# A nanobody against a DUF4440 domain-containing protein

The starting design is a nanobody (VHH) that sits across a helix and the neighbouring strands of a DUF4440 domain-containing protein from Pseudomonadota. All structures and effects on binding here are computed, not measured.

Target: MTEKKIAEGPHLAEILALETKVWEALVAGDPEADGRLLSEDFLGVYPSGFSDKAGHCGQLKDGPVMAQYRLSDAQLRIITERAALLSYRARYCPAGSGHWQVMLISSLWEESTAGWINTFSQDTPETGA

Starting design: EVQLVESGGGLVQAGGSLRLSCAASGFTFSSYDMDWYRQAPGKQRVVVASIFDYGSASYSNSVKGRFTISRDNAKNTVYLQMNSLKPEDTAVYYCAAVDPRSEDLGPDYWGQGTQVTVSS

Structure prediction before any mutation:
């Protein structure tokens, strides 16, 4: 008898790599690279309010929004074989700022025909930072 | 004792390539992010590339598309492949190790540096 553990869902490192590509688009100021990673119905839930794909990409219209970042403490919750929730701590320095900030971020990644795509993200400011 | 030892620097003509290496010891290499910094004469030391403990990388805009950072956890070594070099890339290049879980935001360990000189 062969026990098959095929397609248990993505590994943490794979989803972190995808999340990192979103951060790289923010560092580069590259709205096309950003948009390729976001679903058409993307929902962003931020301290500043709700946003969508056009809003997320549109923040880059005047160039980079991030200077530097480091992601840590990542956890992956498998929702289905084709959907995973990544939660992690982001330490980051906005472009033009001399100050580092910290948020806890949750991002939902779903597998599409074109690969994994980000359909939801929520930022929670870390108190005590 | 922690050591980071850079090698591979030298003199190269504009448009040329160099590959830097940094051999690490004395800490759990796979648990750290690894950075390359550079310092031009009279300037502050700035990060040019980072490779995270999970394998993804980040680059400054001045080197993106020309430099590639990589790591080999089995050899405790981080590399910087530098292509299409410009005179503006002339600097001392430093390897640095950063614990991404630490409340401190700067590197925990530094190498001694290796000189890269790009002639026009």
């Amino acid at each position: 008898m062969t026990e098959k553990k095929i397609a248990e869902g993505p590994h943490l490192a794979e989803i972190l790599a995808l999340e990192t590509k979103v951060w790289e688009a923010l560092v580069a100021g590259d709205p096309e690279a950003d948009g390729r990673l976001l679903s058409e119905d993307f929902l962003g839930v931020y301290p500043s309010g709700f946003s969508d794909k056009a809003g997320h990409c549109g923040q880059l219209k005047d160039g980079p929004v991030m200077a530097q970042y480091r992601l840590s403490d990542a956890q992956l919750r498998i929702i289905t074989e084709r959907a995973a929730l990544l939660s992690y701590r982001a330490r980051y320095c906005p472009a033009g700022s001399g100050h580092w900030q910290v948020m806890l971020i949750s991002s939902l990644w779903e597998e599409s025909t074109a690969g994994w795509i980000n359909t939801f993200s929520q930022d929670t400011p870390e108190t005590g930072a | 004792e922690v050591q980071l030892v850079e090698s591979g620097g030298g003199l190269v003509q504009a448009g040329g390539s160099l590959r830097l290496s940094c051999a690490a010891s004395g800490f759990t290499f796979s648990s750290y992010d690894m950075d390359w910094y550079r310092q031009a004469p009279g300037k502050q030391r700035v990060v040019v590339a980072s490779i995270f403990d999970y394998g993804s990388a980040s680059y400054s805009n001045s080197v993106k598309g020309r430099f590639t950072i990589s790591r080999d956890n089995a050899k405790n070594t981080v590399y910087l492949q530098m292509n299409s070099l410009k005179p503006e890339d002339t600097a001392v290049y430093y390897c640095a190790a950063v614990d991404p879980r630490s409340e401190d935001l700067g590197p925990d360990y530094w190498g001694q540096g290796t000189q890269v000189t790009v002639s026009s």

Numbering is sequential along each chain, with no antibody scheme. The binder's CDR2 faces the helix, where Phe52, Tyr54, Ser56 and Ser58 together cover target Leu16, Thr20 and Glu24, plus strand residue Tyr69. CDR1 residues Asp33 and Asp35 form salt bridges with target Arg70, and framework Val47 rests against target Gln68. CDR3 reaches target Arg70, Ser72, Arg91 and Trp100.

Each mutant is made from, and compared with, the best design so far, called the reference.

## CDR2 at the helix, CDR3 at the strands

Y54L+A57I changes two CDR2 residues. Tyr54 lies against target Leu16 and hydrogen-bonds to Thr20, while Ala57 only grazes target Thr20, Glu24 and Tyr69. The pair is expected to hurt badly, and no reliable complex emerges. Leucine cannot supply the tyrosine's hydroxyl, but either edit could be responsible.

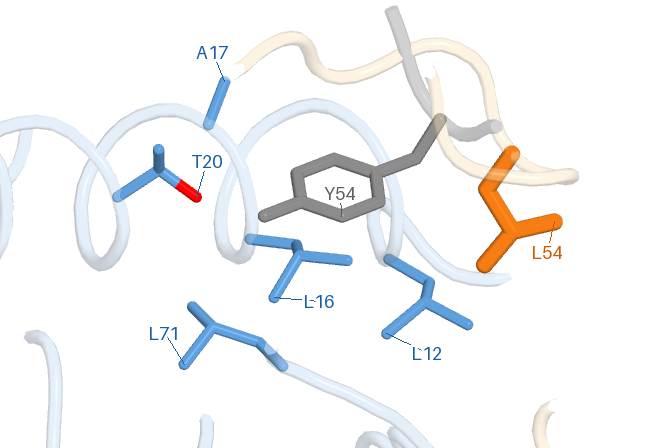
Y54L near target Leu16, Ala17 and Thr20, with the old side chain gray, the new one orange and target residues blue. Throughout, dashed lines are the polar contacts of just the one model drawn; only those that persist from model to model count as bonds in the text.

P100T replaces a CDR3 proline whose backbone hydrogen-bonds to target Ser72 and Arg91. This is expected to hurt severely, leaving the binder's placement uncertain. The proline ring may hold the loop in the shape those bonds require.

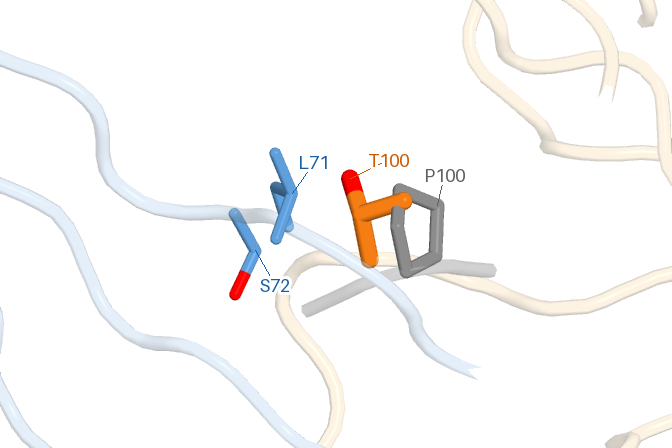
P100T beside target Leu71 and Ser72.

## Around target Arg70

D33E lengthens a CDR1 side chain that forms a salt bridge with target Arg70. The edit is expected to hurt. Glu33 keeps the bridge and binder Leu105 gains a backbone hydrogen bond to the same arginine, but binder Ser58 loses its packing against target Tyr69. The longer acid may shift the fit.

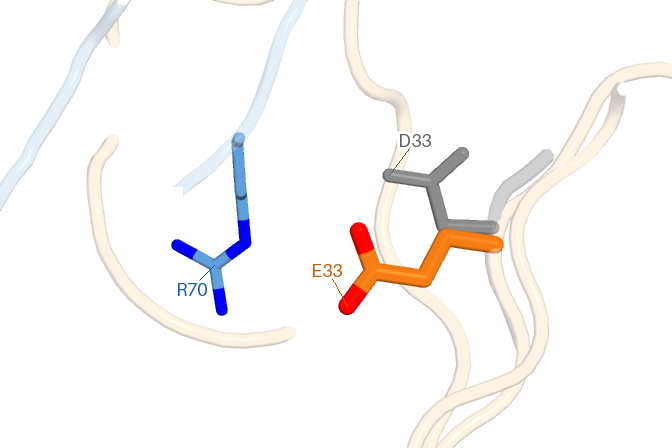
D33E next to target Arg70.

In S50G+Y54H, the residues replaced are Ser50, which brushes target Arg70, and Tyr54, the partner of target Leu16 and Thr20. Together they are expected to hurt greatly. No dependable pose results; histidine's shorter reach or glycine's flexibility could each contribute.

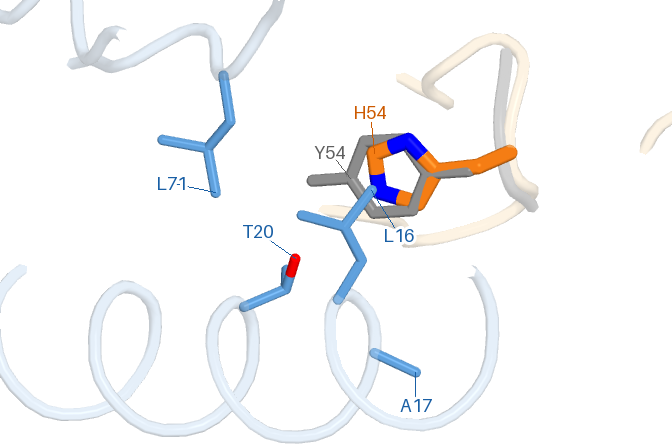
Y54H laid onto the reference pose, with target Leu16, Ala17, Thr20 and Leu71.

## Along CDR2 and CDR3

F52L+L105Y alters Phe52, which rests on target Thr20 and Tyr69, and Leu105, which lies against target Arg91 and Trp100. The combination is expected to hurt badly and cannot be placed with confidence. Losing the phenylalanine ring is a plausible cause, though this mutant does not isolate it.

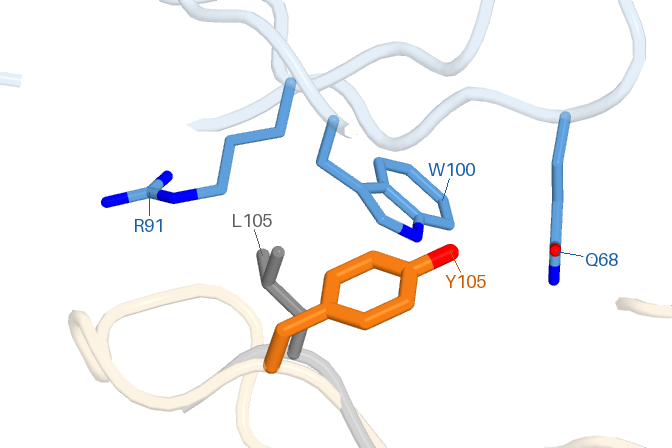
L105Y superimposed on the reference pose, near target Gln68, Arg91 and Trp100.

A57Y+S102Q enlarges two marginal residues: Ala57 skims target Thr20, Glu24 and Tyr69, and Ser102 skims target Arg91. These edits are expected to hurt severely. The pose becomes unreliable, which the faint original contacts do not explain.

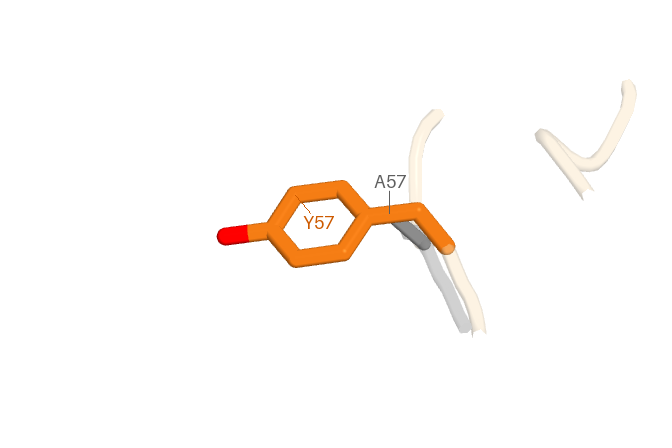
A57Y, with no target residue near enough to draw.

Y54N puts a small amide in place of the ring that meets target Leu16 and hydrogen-bonds to Thr20. Alone, it is expected to hurt greatly, and no convincing complex forms. Polarity without tyrosine's length and flat surface seems insufficient.

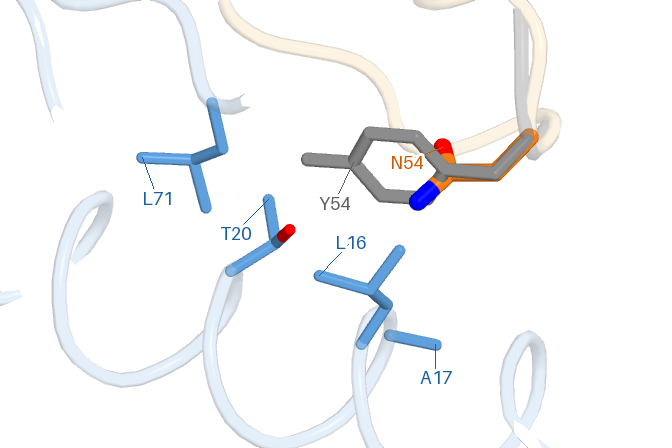
Y54N laid onto the reference pose, beside target Leu16, Ala17 and Thr20.

S56A removes the hydroxyl from a serine lying against target Thr20. This is expected to help, and the mutant becomes the reference. Ala56 touches target Ala17 as well as Thr20, although binder Ser58 slips off target Tyr69. A plain methyl group probably suits this small, largely nonpolar patch of helix.

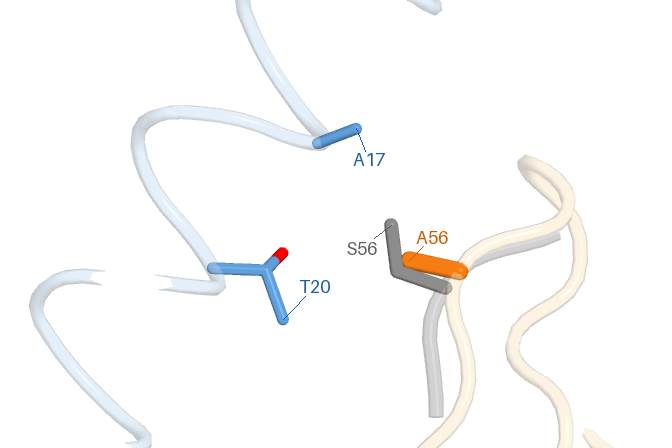
S56A with target Ala17 and Thr20.

R101W exchanges Arg101, whose backbone hydrogen-bonds to target Arg91, for tryptophan. Little change is expected, so the reference keeps arginine. Trp101 leans on target Asp73 and binder Ser58 regains target Tyr69. Binder Asn61 also hydrogen-bonds to the backbone of target Val27, and binder Lys64 pairs with target Glu24. These added contacts bring no clear predicted benefit.

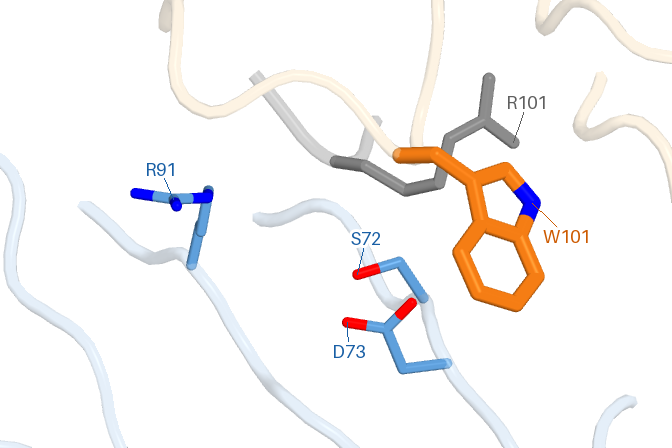
R101W near target Ser72, Asp73 and Arg91.

## The strand face at target Arg70 and Arg91

D33E+S50E places glutamates at Asp33, which packs and pairs with target Arg70, and at Ser50, which hardly reaches it. The mutant's edits are expected to hurt badly. Glu33 now only grazes the arginine, and Glu50 sits near the like charge of target Glu24. Binder Asp35 loses its salt bridge and Ala56 leaves target Thr20, though binder Arg101 gains a bridge to target Asp73. Crowded negative charge probably disrupts the site.

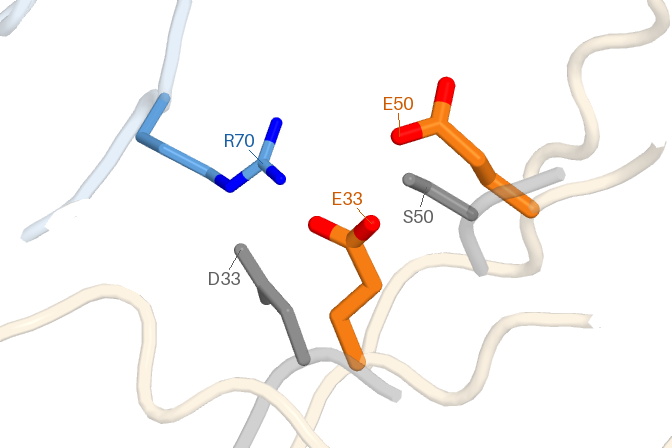
D33E+S50E around target Arg70.

L105G strips away the side chain that contacts target Arg91 and Trp100. The edit is expected to help and joins S56A in the reference. Gly105 makes a backbone hydrogen bond to target Arg70. Binder Tyr37 hydrogen-bonds to target Gln68, binder Val47 packs against that glutamine, and binder Ser58 returns to target Tyr69. Removing leucine may let the whole binder settle more favorably.

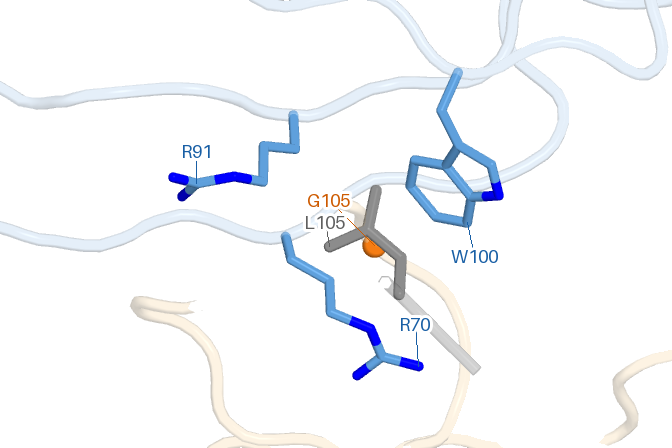
L105G with target Arg70, Arg91 and Trp100.

R101Y replaces an arginine that now only brushes target Ser72, Asp73 and Arg91. Tyrosine here is expected to hurt, even though it packs against target Ser72 and Asp73. Lost charge alone is a poor explanation, since tryptophan is tolerated in the earlier reference.

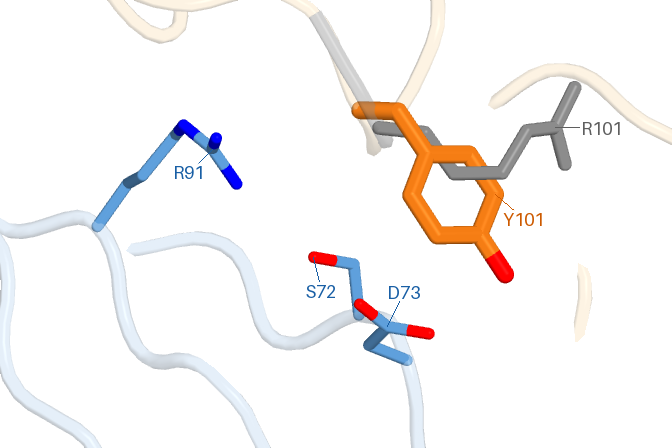
R101Y beside target Ser72, Asp73 and Arg91.

## CDR2 near target Glu24, and the CDR3 loop

S58T+E103R changes Ser58, which hydrogen-bonds to target Glu24 and touches Tyr69, and Glu103, which grazes target Arg91. The pair is expected to hurt severely. Thr58 merely rests against target Glu24, and Arg103 skims target Arg91 and Trp100. Binder Ala56 and Pro100 gain packing, but the framework contacts from Tyr37, Val47 and Asn61 disappear. The lost hydrogen bonds may matter, though neither edit can be singled out.

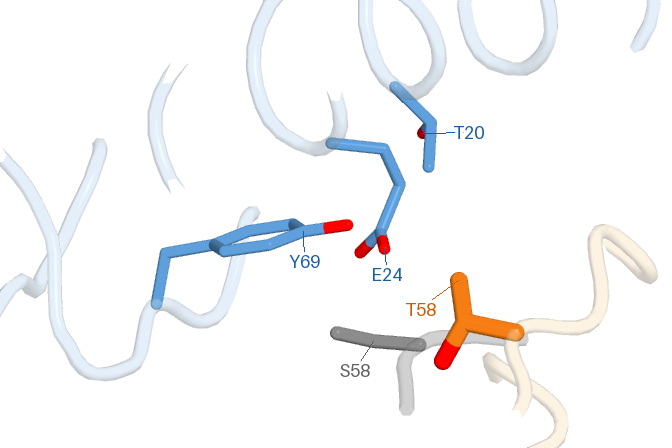
S58T among target Thr20, Glu24 and Tyr69.

V98E introduces an acid where valine lies against target Arg70. It is expected to hurt greatly, with no trustworthy pose. Binder Asp33 and Asp35 already engage that arginine, so another carboxylate may be repelled or costly to bury.

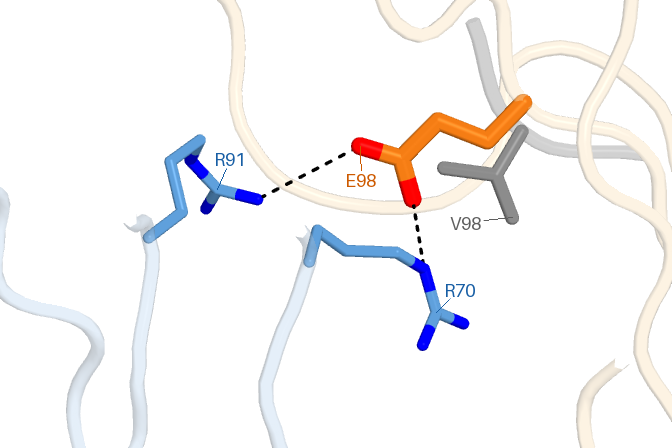
V98E near target Arg70 and Arg91.

V98A+G105Y shrinks the valine against target Arg70 and adds a ring at Gly105, whose backbone bonds to that arginine. This combination is expected to help, and both edits enter the reference. Ala98 still contacts the arginine, Tyr105 spreads across target Arg91, Trp100 and Val102, and binder Tyr59 gains a backbone hydrogen bond to target Glu24. Alanine may make room for the ring, but their contributions are not separated.

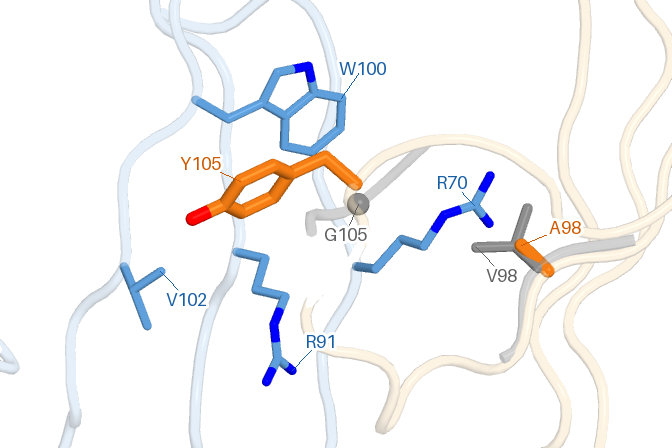
V98A+G105Y with target Arg70, Arg91, Trp100 and Val102.

## CDR2 along the helix

A56S restores the hydroxyl where alanine meets target Thr20. The reversal is expected to hurt badly and leaves the pose unresolved. This agrees with S56A in suggesting that the patch prefers a nonpolar group.

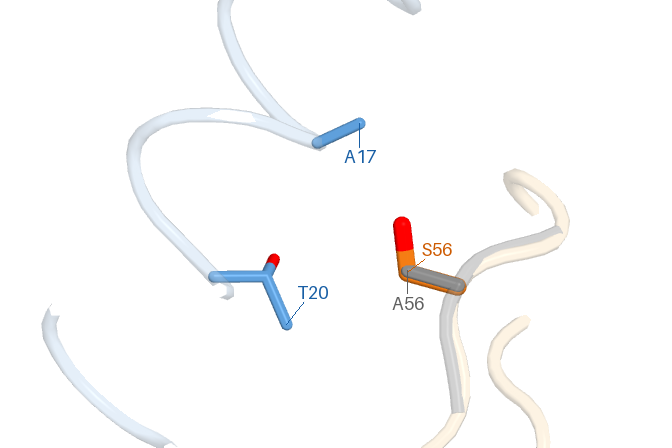
A56S laid onto the reference pose, with target Ala17 and Thr20.

Y54S keeps a hydroxyl but removes the ring from the residue contacting target Leu16 and Thr20. Serine is expected to hurt severely, and the binder has no reliable placement. It is probably too short to reproduce either contact.

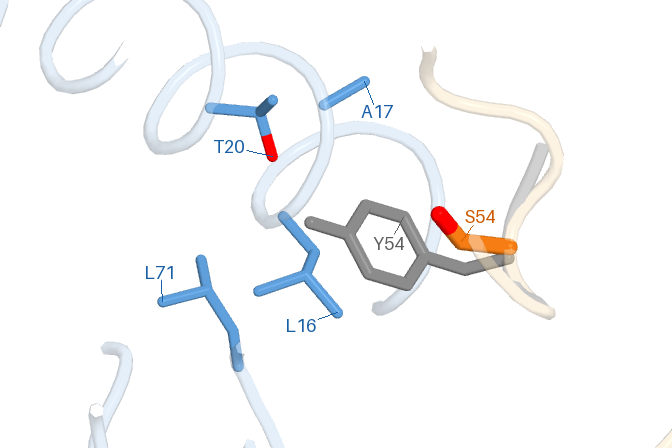
Y54S superimposed on the reference pose, near target Leu16, Ala17 and Thr20.

S58V puts a branched, nonpolar residue where serine hydrogen-bonds to target Glu24 and touches Tyr69. The swap is expected to hurt greatly, giving no credible complex. Valine lacks the hydroxyl, and its branching, shared with threonine, may also fit poorly.

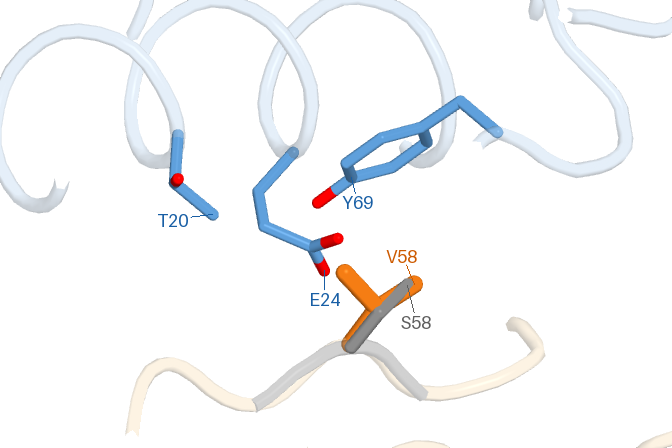
S58V beside target Thr20, Glu24 and Tyr69.

## The whole interface

The best design carries S56A+V98A+L105Y relative to the start. Together these edits are expected to help greatly, and the interface is predicted with confidence.

Final design: EVQLVESGGGLVQAGGSLRLSCAASGFTFSSYDMDWYRQAPGKQRVVVASIFDYGAASYSNSVKGRFTISRDNAKNTVYLQMNSLKPEDTAVYYCAAADPRSEDYGPDYWGQGTQVTVSS

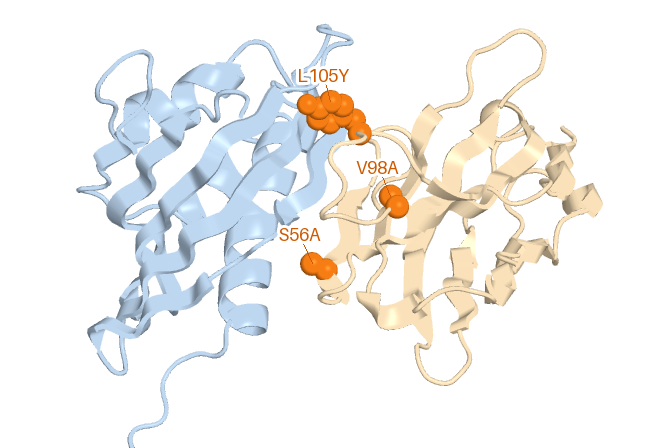
The final complex, with the target pale blue, the binder pale orange and side chains that differ from the start as orange spheres.

At the target's helix, the predictions favor binder Tyr54 for both packing and hydrogen bonding, a small nonpolar Ala56, and a small hydrogen-bonding Ser58 facing target Glu24. Binder Phe52 and Ala57 are reasonable to keep, although they are changed only in double mutants.

On the strands, they favor the short acids Asp33 and Asp35 around target Arg70, with a small, uncharged residue at binder position 98. Binder Pro100 supports backbone bonds to target Ser72 and Arg91, and binder Arg101 pairs with target Asp73, though tryptophan is tolerated there. Binder Tyr105, accompanied by Ala98, covers target Arg91, Trp100 and Val102. Framework Tyr37 and Val47 add contacts with target Gln68, and framework Asn61 with target Val27.

The predictions disfavor smaller residues at binder position 54, serine at 56, valine at 58, threonine at 100, and longer or additional acids around target Arg70.